Mutating a nanobody against CheD

The target is CheD from Vibrio caribbeanicus: MSKIYVPIGEYRVGNSKDVLHALLGSCVGVAILCAKKDVYGLAHCLLPSAECGQSSGDSRYVDRAIYALLDEMKLLAHEYKYANAVIAGGGNMTMPESTESNKLIGDANVREAEACLNKLGIHISHKDTLGMEGRKMIVYGLDNSCEIQMISRNSAS

The starting binder is a nanobody of 122 residues: QVQLQESGGGLVQAGGSLRLSCAKSGRNIVNSAMGWFRQAPGKEREFVAAINWPPEETNYADSVKGRFTILRDKGMNTAYLQMNSLEPEDTAVYYCAAAKLASDRESEYRFWGQGTQVTVSS

Predicted starting complex, target first:
């Protein structure tokens, strides 16, 4: 069993022998699990959408990372119906509790992830997002499962 | 860990109906399949039914086809076994189990409930 860390702005792919994990603050973690193809992915994104003129391969952006992850997982569009997605993170790590949601980068990251997955027809089986806590997101390839552990604001990305 | 808890067992007259529930909980999310197995006294545990999603697909042991229906609650991580036209031979401890993909083989299921007793009197 291999433990695969997913750094900020990156993504990783594994199989049933692997455990993928990321430490999430205001970043969003997007896990895509496909037991039928024995492939599992985790993306760790900082920003919601790339602006016009930015690199299309920049996996720091949610919209770019999800497509890159699916390509690396070798999932074809007609196979998306077999996959489950889990979204985690997007916490308010630095702003006052009263801050409006449209001013929080974490909220924007979560909204973009959800919108992208919905457009692609990928089932979102769970979300554990927003709030003021960090999270550790863990994908267990052996079990086709995802675990989300809450952590204090001072230890997450 | 995935935690499974069965409920709904009990005593029922032959020809009656009973509905079992299995709640999946814990910190682990997503296991795309749930199944039911049963074990009568002095016998090996045997497959009853399984359900897989997405997409939703079901599988049944020949001995229960047409009498039992496996269902799930899409929003609640719960599987159900609706058992109709019960016979004394259906008397067993019924176990809920979870796996990556539905199977009629017990070895494919990594998580198990503690079981619930179903007794069908003649």
């Amino acid at each position: 069993m291999s433990k695969i860390y997913v750094p900020i702005g990156e993504y990783r792919v594994g199989n049933s022998k692997d455990v993928l994990h990321a430490l999430l603050g205001s970043c969003v973690g997007v896990a895509i699990l496909c037991a039928k193809k024995d492939v599992y992915g985790l993306a760790h994104c900082l920003l919601p959408s790339a602006e016009c003129g930015q690199s299309s391969g920049d996996s720091r952006y949610v919209d770019r990372a999800i497509y890159a992850l699916l390509d690396e997982m070798k999932l074809l569009a007609h196979e998306y119906k077999y996959a489950n997605a889990v979204i985690a993170g997007g916490g308010n790590m630095t702003m006052p509790e009263s801050t409006e949601s449209n001013k929080l980068i974490g909220d924007a990251n979560v909204r973009e992830a959800e919108a992208c997955l919905n457009k692609l027809g990928i089932h979102i089986s769970h979300k554990d997002t927003l709030g003021m806590e960090g999270r550790k997101m863990i994908v267990y390839g052996l079990d086709n499962s995802c675990e989300i552990q809450m952590i204090s604001r001072n230890s997450a990305s | 860990q995935v935690q499974l808890q069965e409920s709904g067992g009990g005593l029922v007259q032959a020809g009656g109906s009973l509905r079992l529930s299995c709640a999946k909980s814990g910190r682990n999310i997503v296991n795309s399949a749930m199944g039911w197995f049963r074990q009568a006294p002095g016998k090996e545990r045997e497959f009853v039914a399984a359900i897989n999603w997405p997409p939703e697909e079901t599988n049944y042991a020949d001995s229960v086809k047409g009498r039992f229906t496996i269902l799930r609650d899409k929003g609640m991580n719960t599987a159900y076994l609706q058992m109709n036209s019960l016979e004394p031979e259906d008397t067993a401890v019924y176990y809920c189990a979870a796996a990556k993909l539905a199977s009629d083989r017990e070895s494919e299921y990594r998580f198990w409930g503690q079981g619930t007793q179903v007794t069908v009197s003649s």

The site centres on the target's strand residues N144 to I148, the adjoining G141 to D143, and a patch around Y82, N84 and H126. The nanobody's CDR1 loop (including positions 27 to 32) lies against the strand, CDR2 (53 to 55) meets the patch, and CDR3 (100 to 111) reaches target A35, L142 and D143. Numbering is sequential along each chain and follows no antibody scheme, and residues belong to the nanobody unless marked as the target's.

All structures and outcomes here are computed rather than measured, with each change in binding reflecting how a structure prediction model rates the interface. Each mutant is made from and compared with the incumbent, the best design so far.

What happens with N28->F and P54->W? Predicted binding is reduced. F28 gives up the asparagine's hydrogen bond to target S145 and takes over I29's contact with target H126 and backbone bond to target C146. W54 keeps target N84 and adds target H123 and K81. CDR1 appears to slip along the strand, which may outweigh those additions.

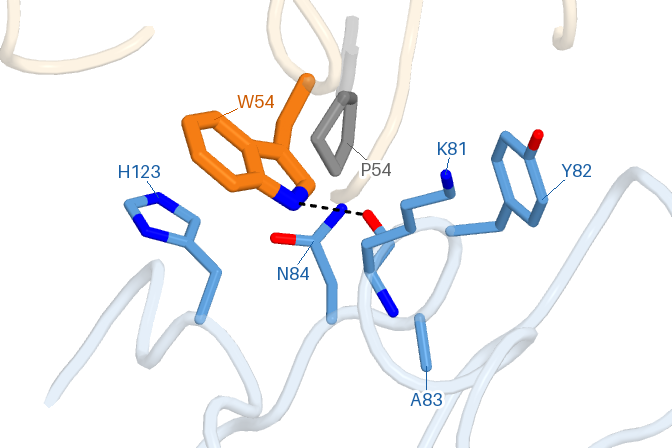
P54->W near target K81, N84 and H123, with the old side chain gray, the new one orange and target residues blue. Each close-up shows one of several predicted models, with close polar atoms joined by dashes; only those that persist from model to model count as bonds in the text.

How do N31->G and P54->H fare? They reduce predicted binding. Glycine has no side chain to replace N31's hydrogen bond to the backbone of target D143, while H54 makes much the same contacts as tryptophan. The backbone bond to target C146 again passes from position 29 to 28, suggesting a similar slip.

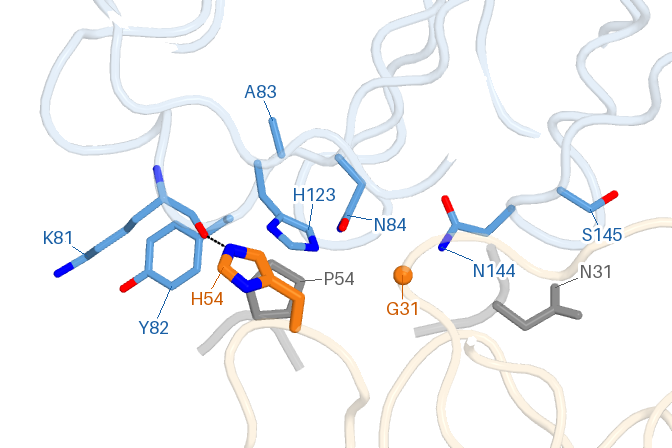
P54->H and N31->G with target K81, N84, H123 and N144.

What about L101->I and R110->H, both in CDR3? Predicted binding is reduced. Isoleucine touches target A35 just as leucine does, but the shorter, mostly neutral histidine loses the arginine's salt bridge to target D143 and its contact with target L142. That makes position 110 the likelier cause.

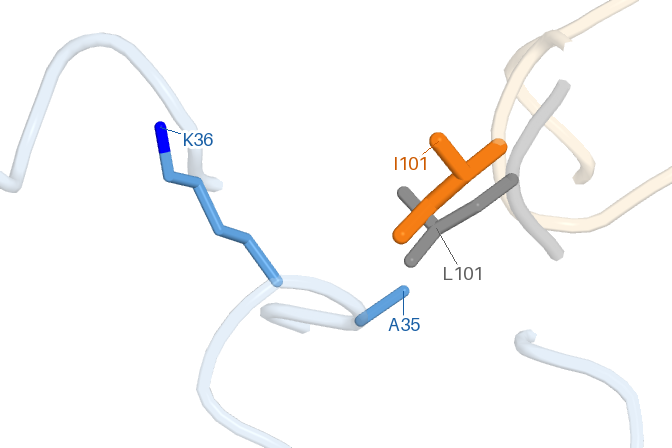
L101->I beside target A35 and K36.

What comes of P55->Q with L101->F? A large reduction in predicted binding. Q55 stays against target Y82 and bonds to the backbone of target K81, and F101 extends from target A35 to K36. However, I29 leaves target I148 and P54 leaves target N84, so fitting the larger side chains may disturb the rest of the interface.

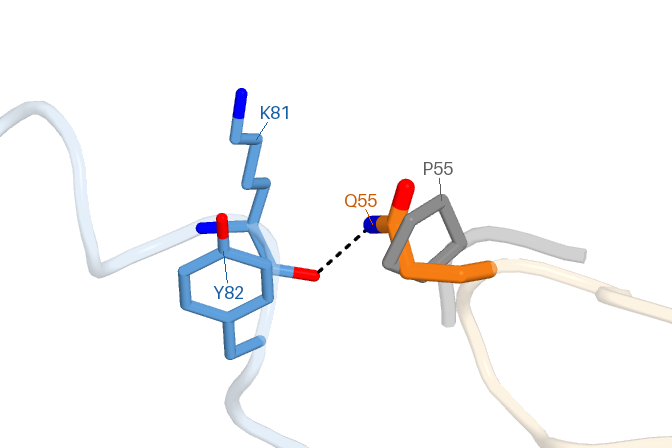
P55->Q beside target K81 and Y82.

Do V30->T and F111->K make a difference? Yes, predicted binding is reduced. Threonine, close to valine in shape, keeps target N84 and adds a hydrogen bond to target S125. F111 rests against target D143, whereas lysine finds no lasting partner despite its complementary charge. Losing the ring is a plausible cause, though it is not tested alone.

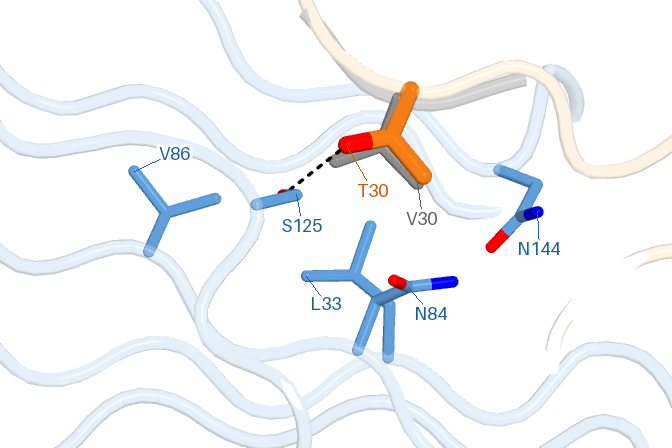
V30->T among target L33, N84, V86 and S125.

Where do V30->E and P55->M lead? Predicted binding is sharply reduced. In the incumbent, V30 touches target N84 and P55 touches target Y82, but the mutant cannot be placed reliably, so its contacts offer no explanation. Burying a charge at position 30 is one possible cost.

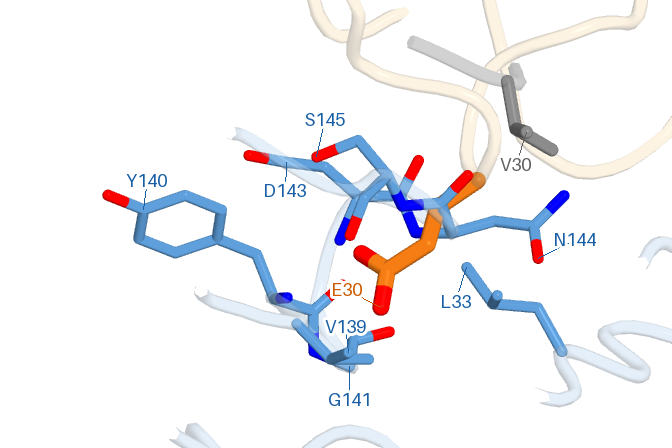
V30->E, overlaid on the incumbent's pose, with target L33, Y140, D143 and N144.

What is the effect of N31->Q and P54->L? The pair reduces predicted binding. Q31 trades the bond to target D143 for bonds to target S125 and N144, and L54 touches target H123 as well as N84. R27 loses its salt bridge to target E147. The new contacts apparently do not repay the old ones.

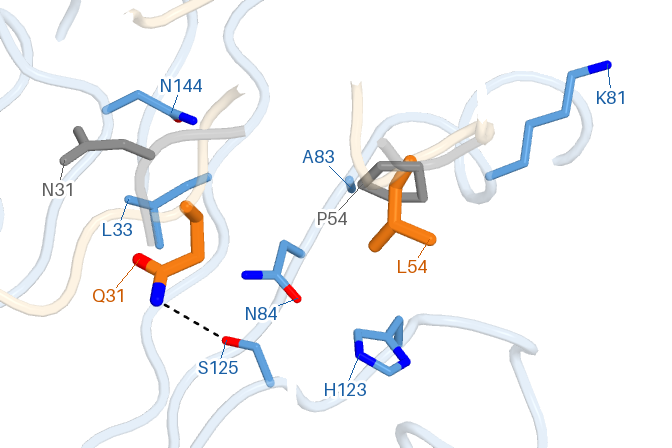
N31->Q and P54->L with target N84, H123, S125 and N144.

How does the design respond to I29->D and N31->T? Its predicted binding is greatly reduced. T31 preserves the bond to the backbone of target D143. D29, however, loses the isoleucine's packing against target H126 and I148 and its backbone bond to target C146. A carboxylate is costly to strip of water and probably suits this partly nonpolar spot poorly.

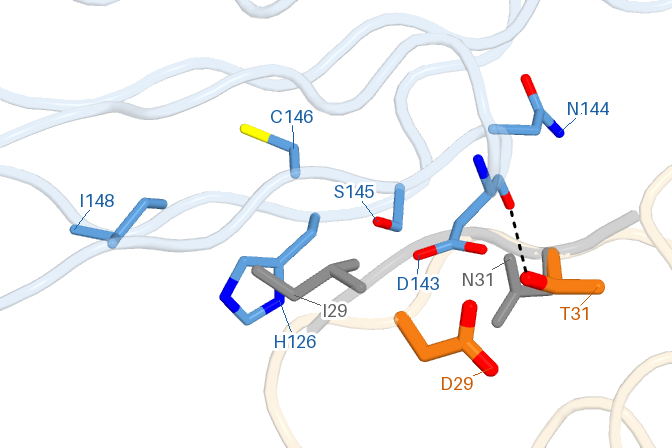
I29->D and N31->T with target H126, D143, C146 and I148.

What about N28->I with S32->Q? Predicted binding is improved, and this mutant becomes the incumbent. Where serine bonds only to target N144, the longer glutamine also reaches target N84 and the backbone of target Y82. I28 loses the bond to target S145 and R27 its salt bridge, while I29 and V30 gain nonpolar contacts with target V86 and L33, respectively. Q32's bridging of the site is a likely contributor, although neither mutation is isolated.

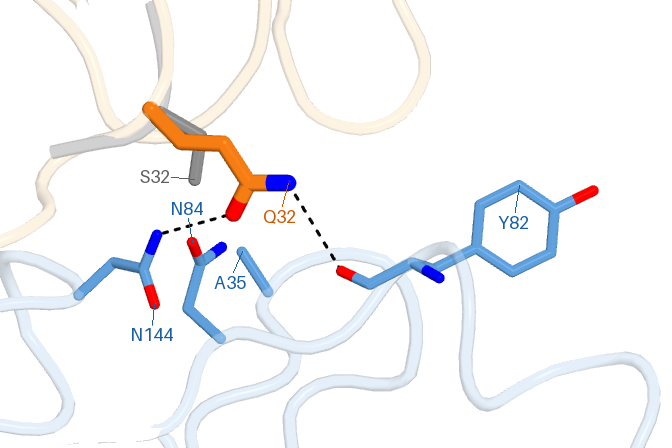
S32->Q among target A35, Y82, N84 and N144.

What follows from Q32->E and P55->A? Predicted binding is reduced by a wide margin. A55 still meets target Y82, but E32 loses the glutamine's hydrogen bonds and only grazes target N84 and N144. Glutamate has nearly the same shape but no amide to donate a hydrogen bond, which suggests that a donor matters here.

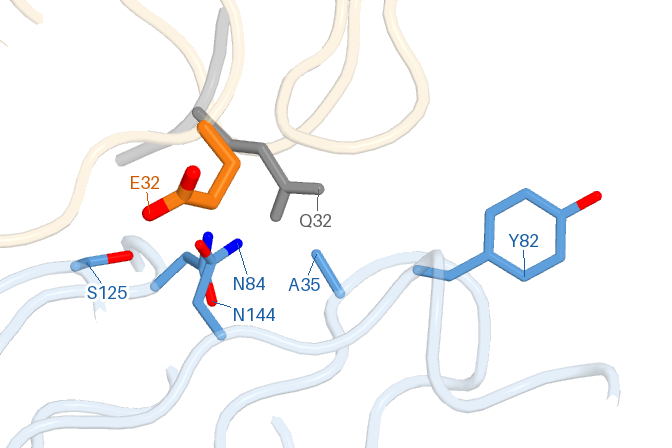
Q32->E among target Y82, N84, S125 and N144.

How do V30->F and P54->G compare with the incumbent? They strongly reduce predicted binding. F30 lies against target H126 instead of the valine's partners, target L33, N84 and N144, and I29 loses its backbone bond to target C146. G54 has little contact left with target N84 and H123. The ring may be too bulky, and glycine may loosen CDR2.

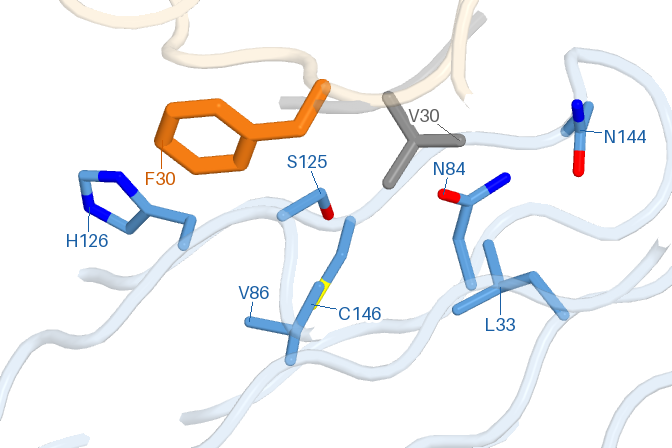
V30->F with target L33, N84, H126 and N144.

What happens with I29->V and W53->F? Predicted binding is improved, so both mutations carry forward in a new incumbent. V29 lets go of target V86 and I148 but keeps target H126 and the backbone bond to target C146, and F53 meets target H123 as tryptophan does. R27 regains its salt bridge to target E147, and N31 adds a backbone hydrogen bond to target N144. The smaller side chains may let their neighbours settle more closely.

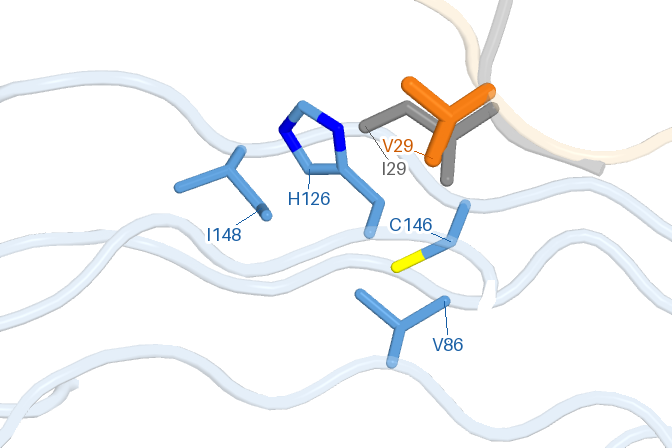
I29->V beside target V86, H126, C146 and I148.

And V30->I together with F111->Q? Predicted binding is greatly reduced. Position 30 shifts from target N84 and N144 to target V86, S125 and H126, while V29 loses target H126 and its backbone bond to the strand. Q111 only brushes target D143, where the ring had rested. Either mutation could lie behind the rearrangement.

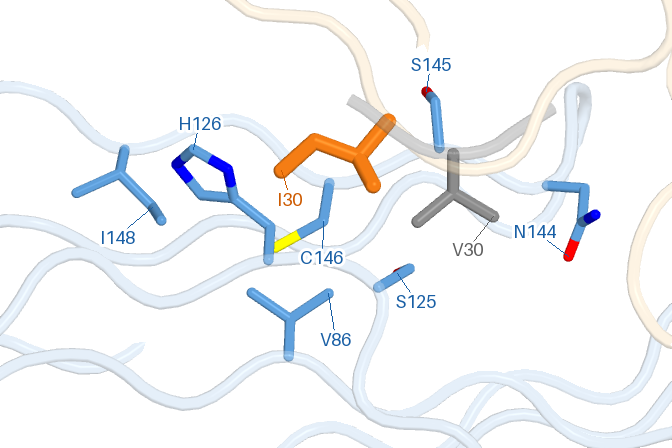
V30->I with target V86, S125, H126 and C146.

What do N31->G and R110->H do in combination? They reduce predicted binding. G31 keeps a backbone bond to target N144 but loses the bond to target D143, and H110 touches that aspartate without the arginine's salt bridge. Both mutations remove polar links to the same target residue, pointing to it as an anchor.

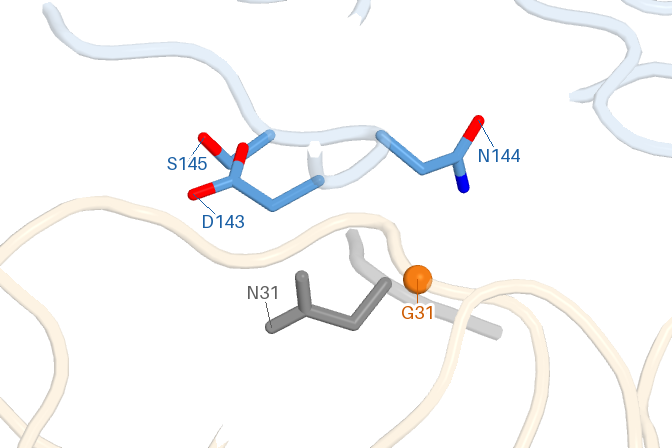
N31->G beside target D143, N144 and S145.

How does a mutant with V29->P and L101->M fare? Its predicted binding is steeply reduced. M101 retains target A35, but P29 loses target H126 and the backbone bond to target C146, and N31's backbone pairing with target N144 also goes. Proline lacks a backbone NH and restricts the chain, so it probably disrupts pairing with the strand.

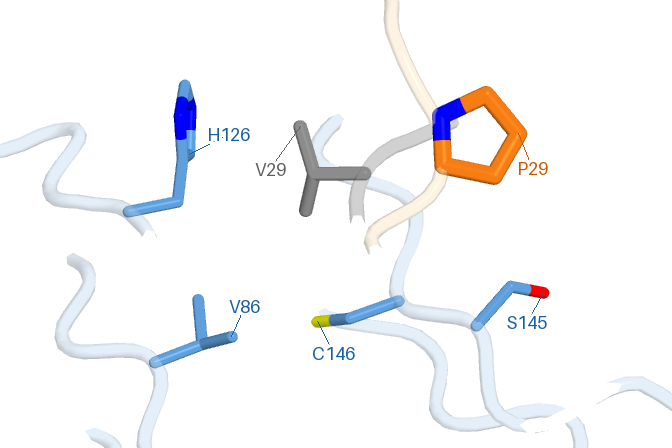
V29->P beside target V86, H126, S145 and C146.

What results from I28->K and V30->I? Predicted binding is essentially unchanged, and the incumbent stays. K28 keeps target Y140, leaves target E147 and forms a salt bridge to target D143 as R110 loses its own, perhaps an even exchange. I30 holds target N84 and N144 while adding target L33, V86 and S125. Isoleucine can evidently fit here, so its size alone does not explain the earlier result with F111->Q.

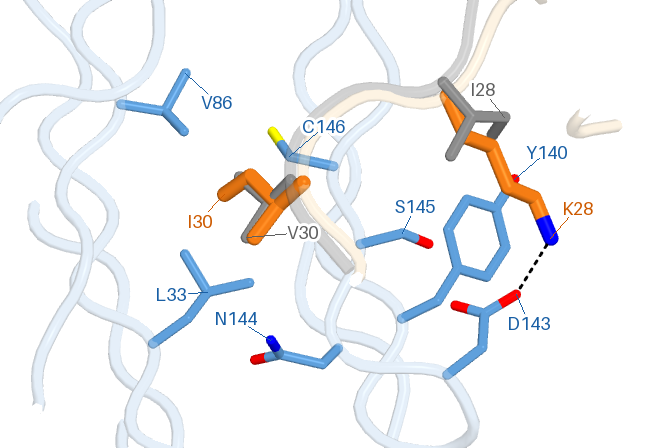
V30->I and I28->K with target L33, V86, Y140 and D143.

Where do P54->T and R110->Y leave the design? With much reduced predicted binding. T54 gains a hydrogen bond to target N84 but leaves target H123. Y110 keeps target L142 yet cannot form the salt bridge to target D143, and N31's bond to that residue disappears too. Losing either the charge or the proline's rigidity could be responsible.

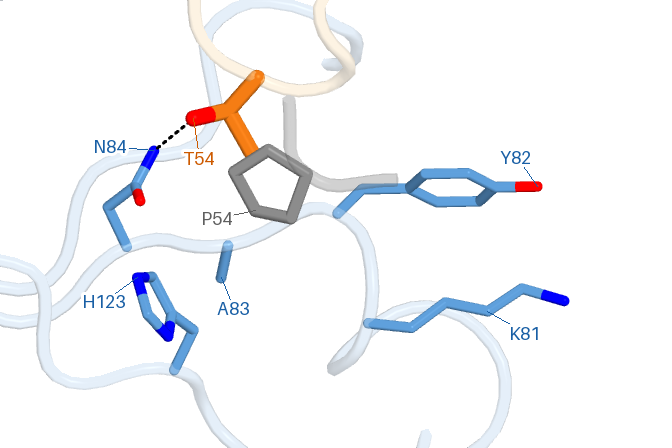
P54->T near target K81, Y82, N84 and H123.

Which design comes out best overall? The one carrying N28->I, I29->V, S32->Q and W53->F, which has a confidently modelled interface and improved predicted binding over the start: QVQLQESGGGLVQAGGSLRLSCAKSGRIVVNQAMGWFRQAPGKEREFVAAINFPPEETNYADSVKGRFTILRDKGMNTAYLQMNSLEPEDTAVYYCAAAKLASDRESEYRFWGQGTQVTVSS

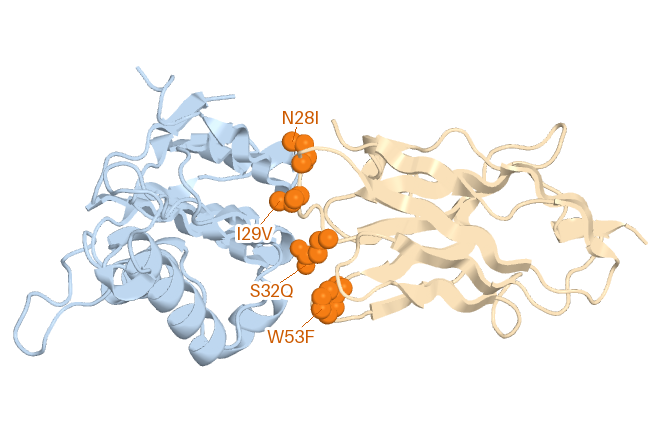
The final complex, with the target pale blue, the nanobody pale orange and side chains that differ from the start as orange spheres.

What does this target want from a binder? Because the mutations come in pairs, preferences at single positions are inferences. The predictions chiefly favor a CDR1 that pairs with the target's strand, with position 29 bonded backbone to backbone with target C146. Every mutant seen to lose that bond has reduced predicted binding. They favor valine or isoleucine at 29 and 30, asparagine at 31 for target D143 and N144, and glutamine at 32 to link target Y82, N84 and N144. Position 28 is more permissive, accepting isoleucine or lysine.

In the other loops, the predictions favor an aromatic ring at 53 against target H123, the prolines at 54 and 55, and R110 and F111 beside target D143. L101 against target A35 is retained, as is K100, which bonds to target Y40 and G141 but is never varied. They weigh against acidic residues at 29, 30 and 32, proline at 29, a bulky ring at 30, and new contacts that come at the price of pulling CDR1 out of register.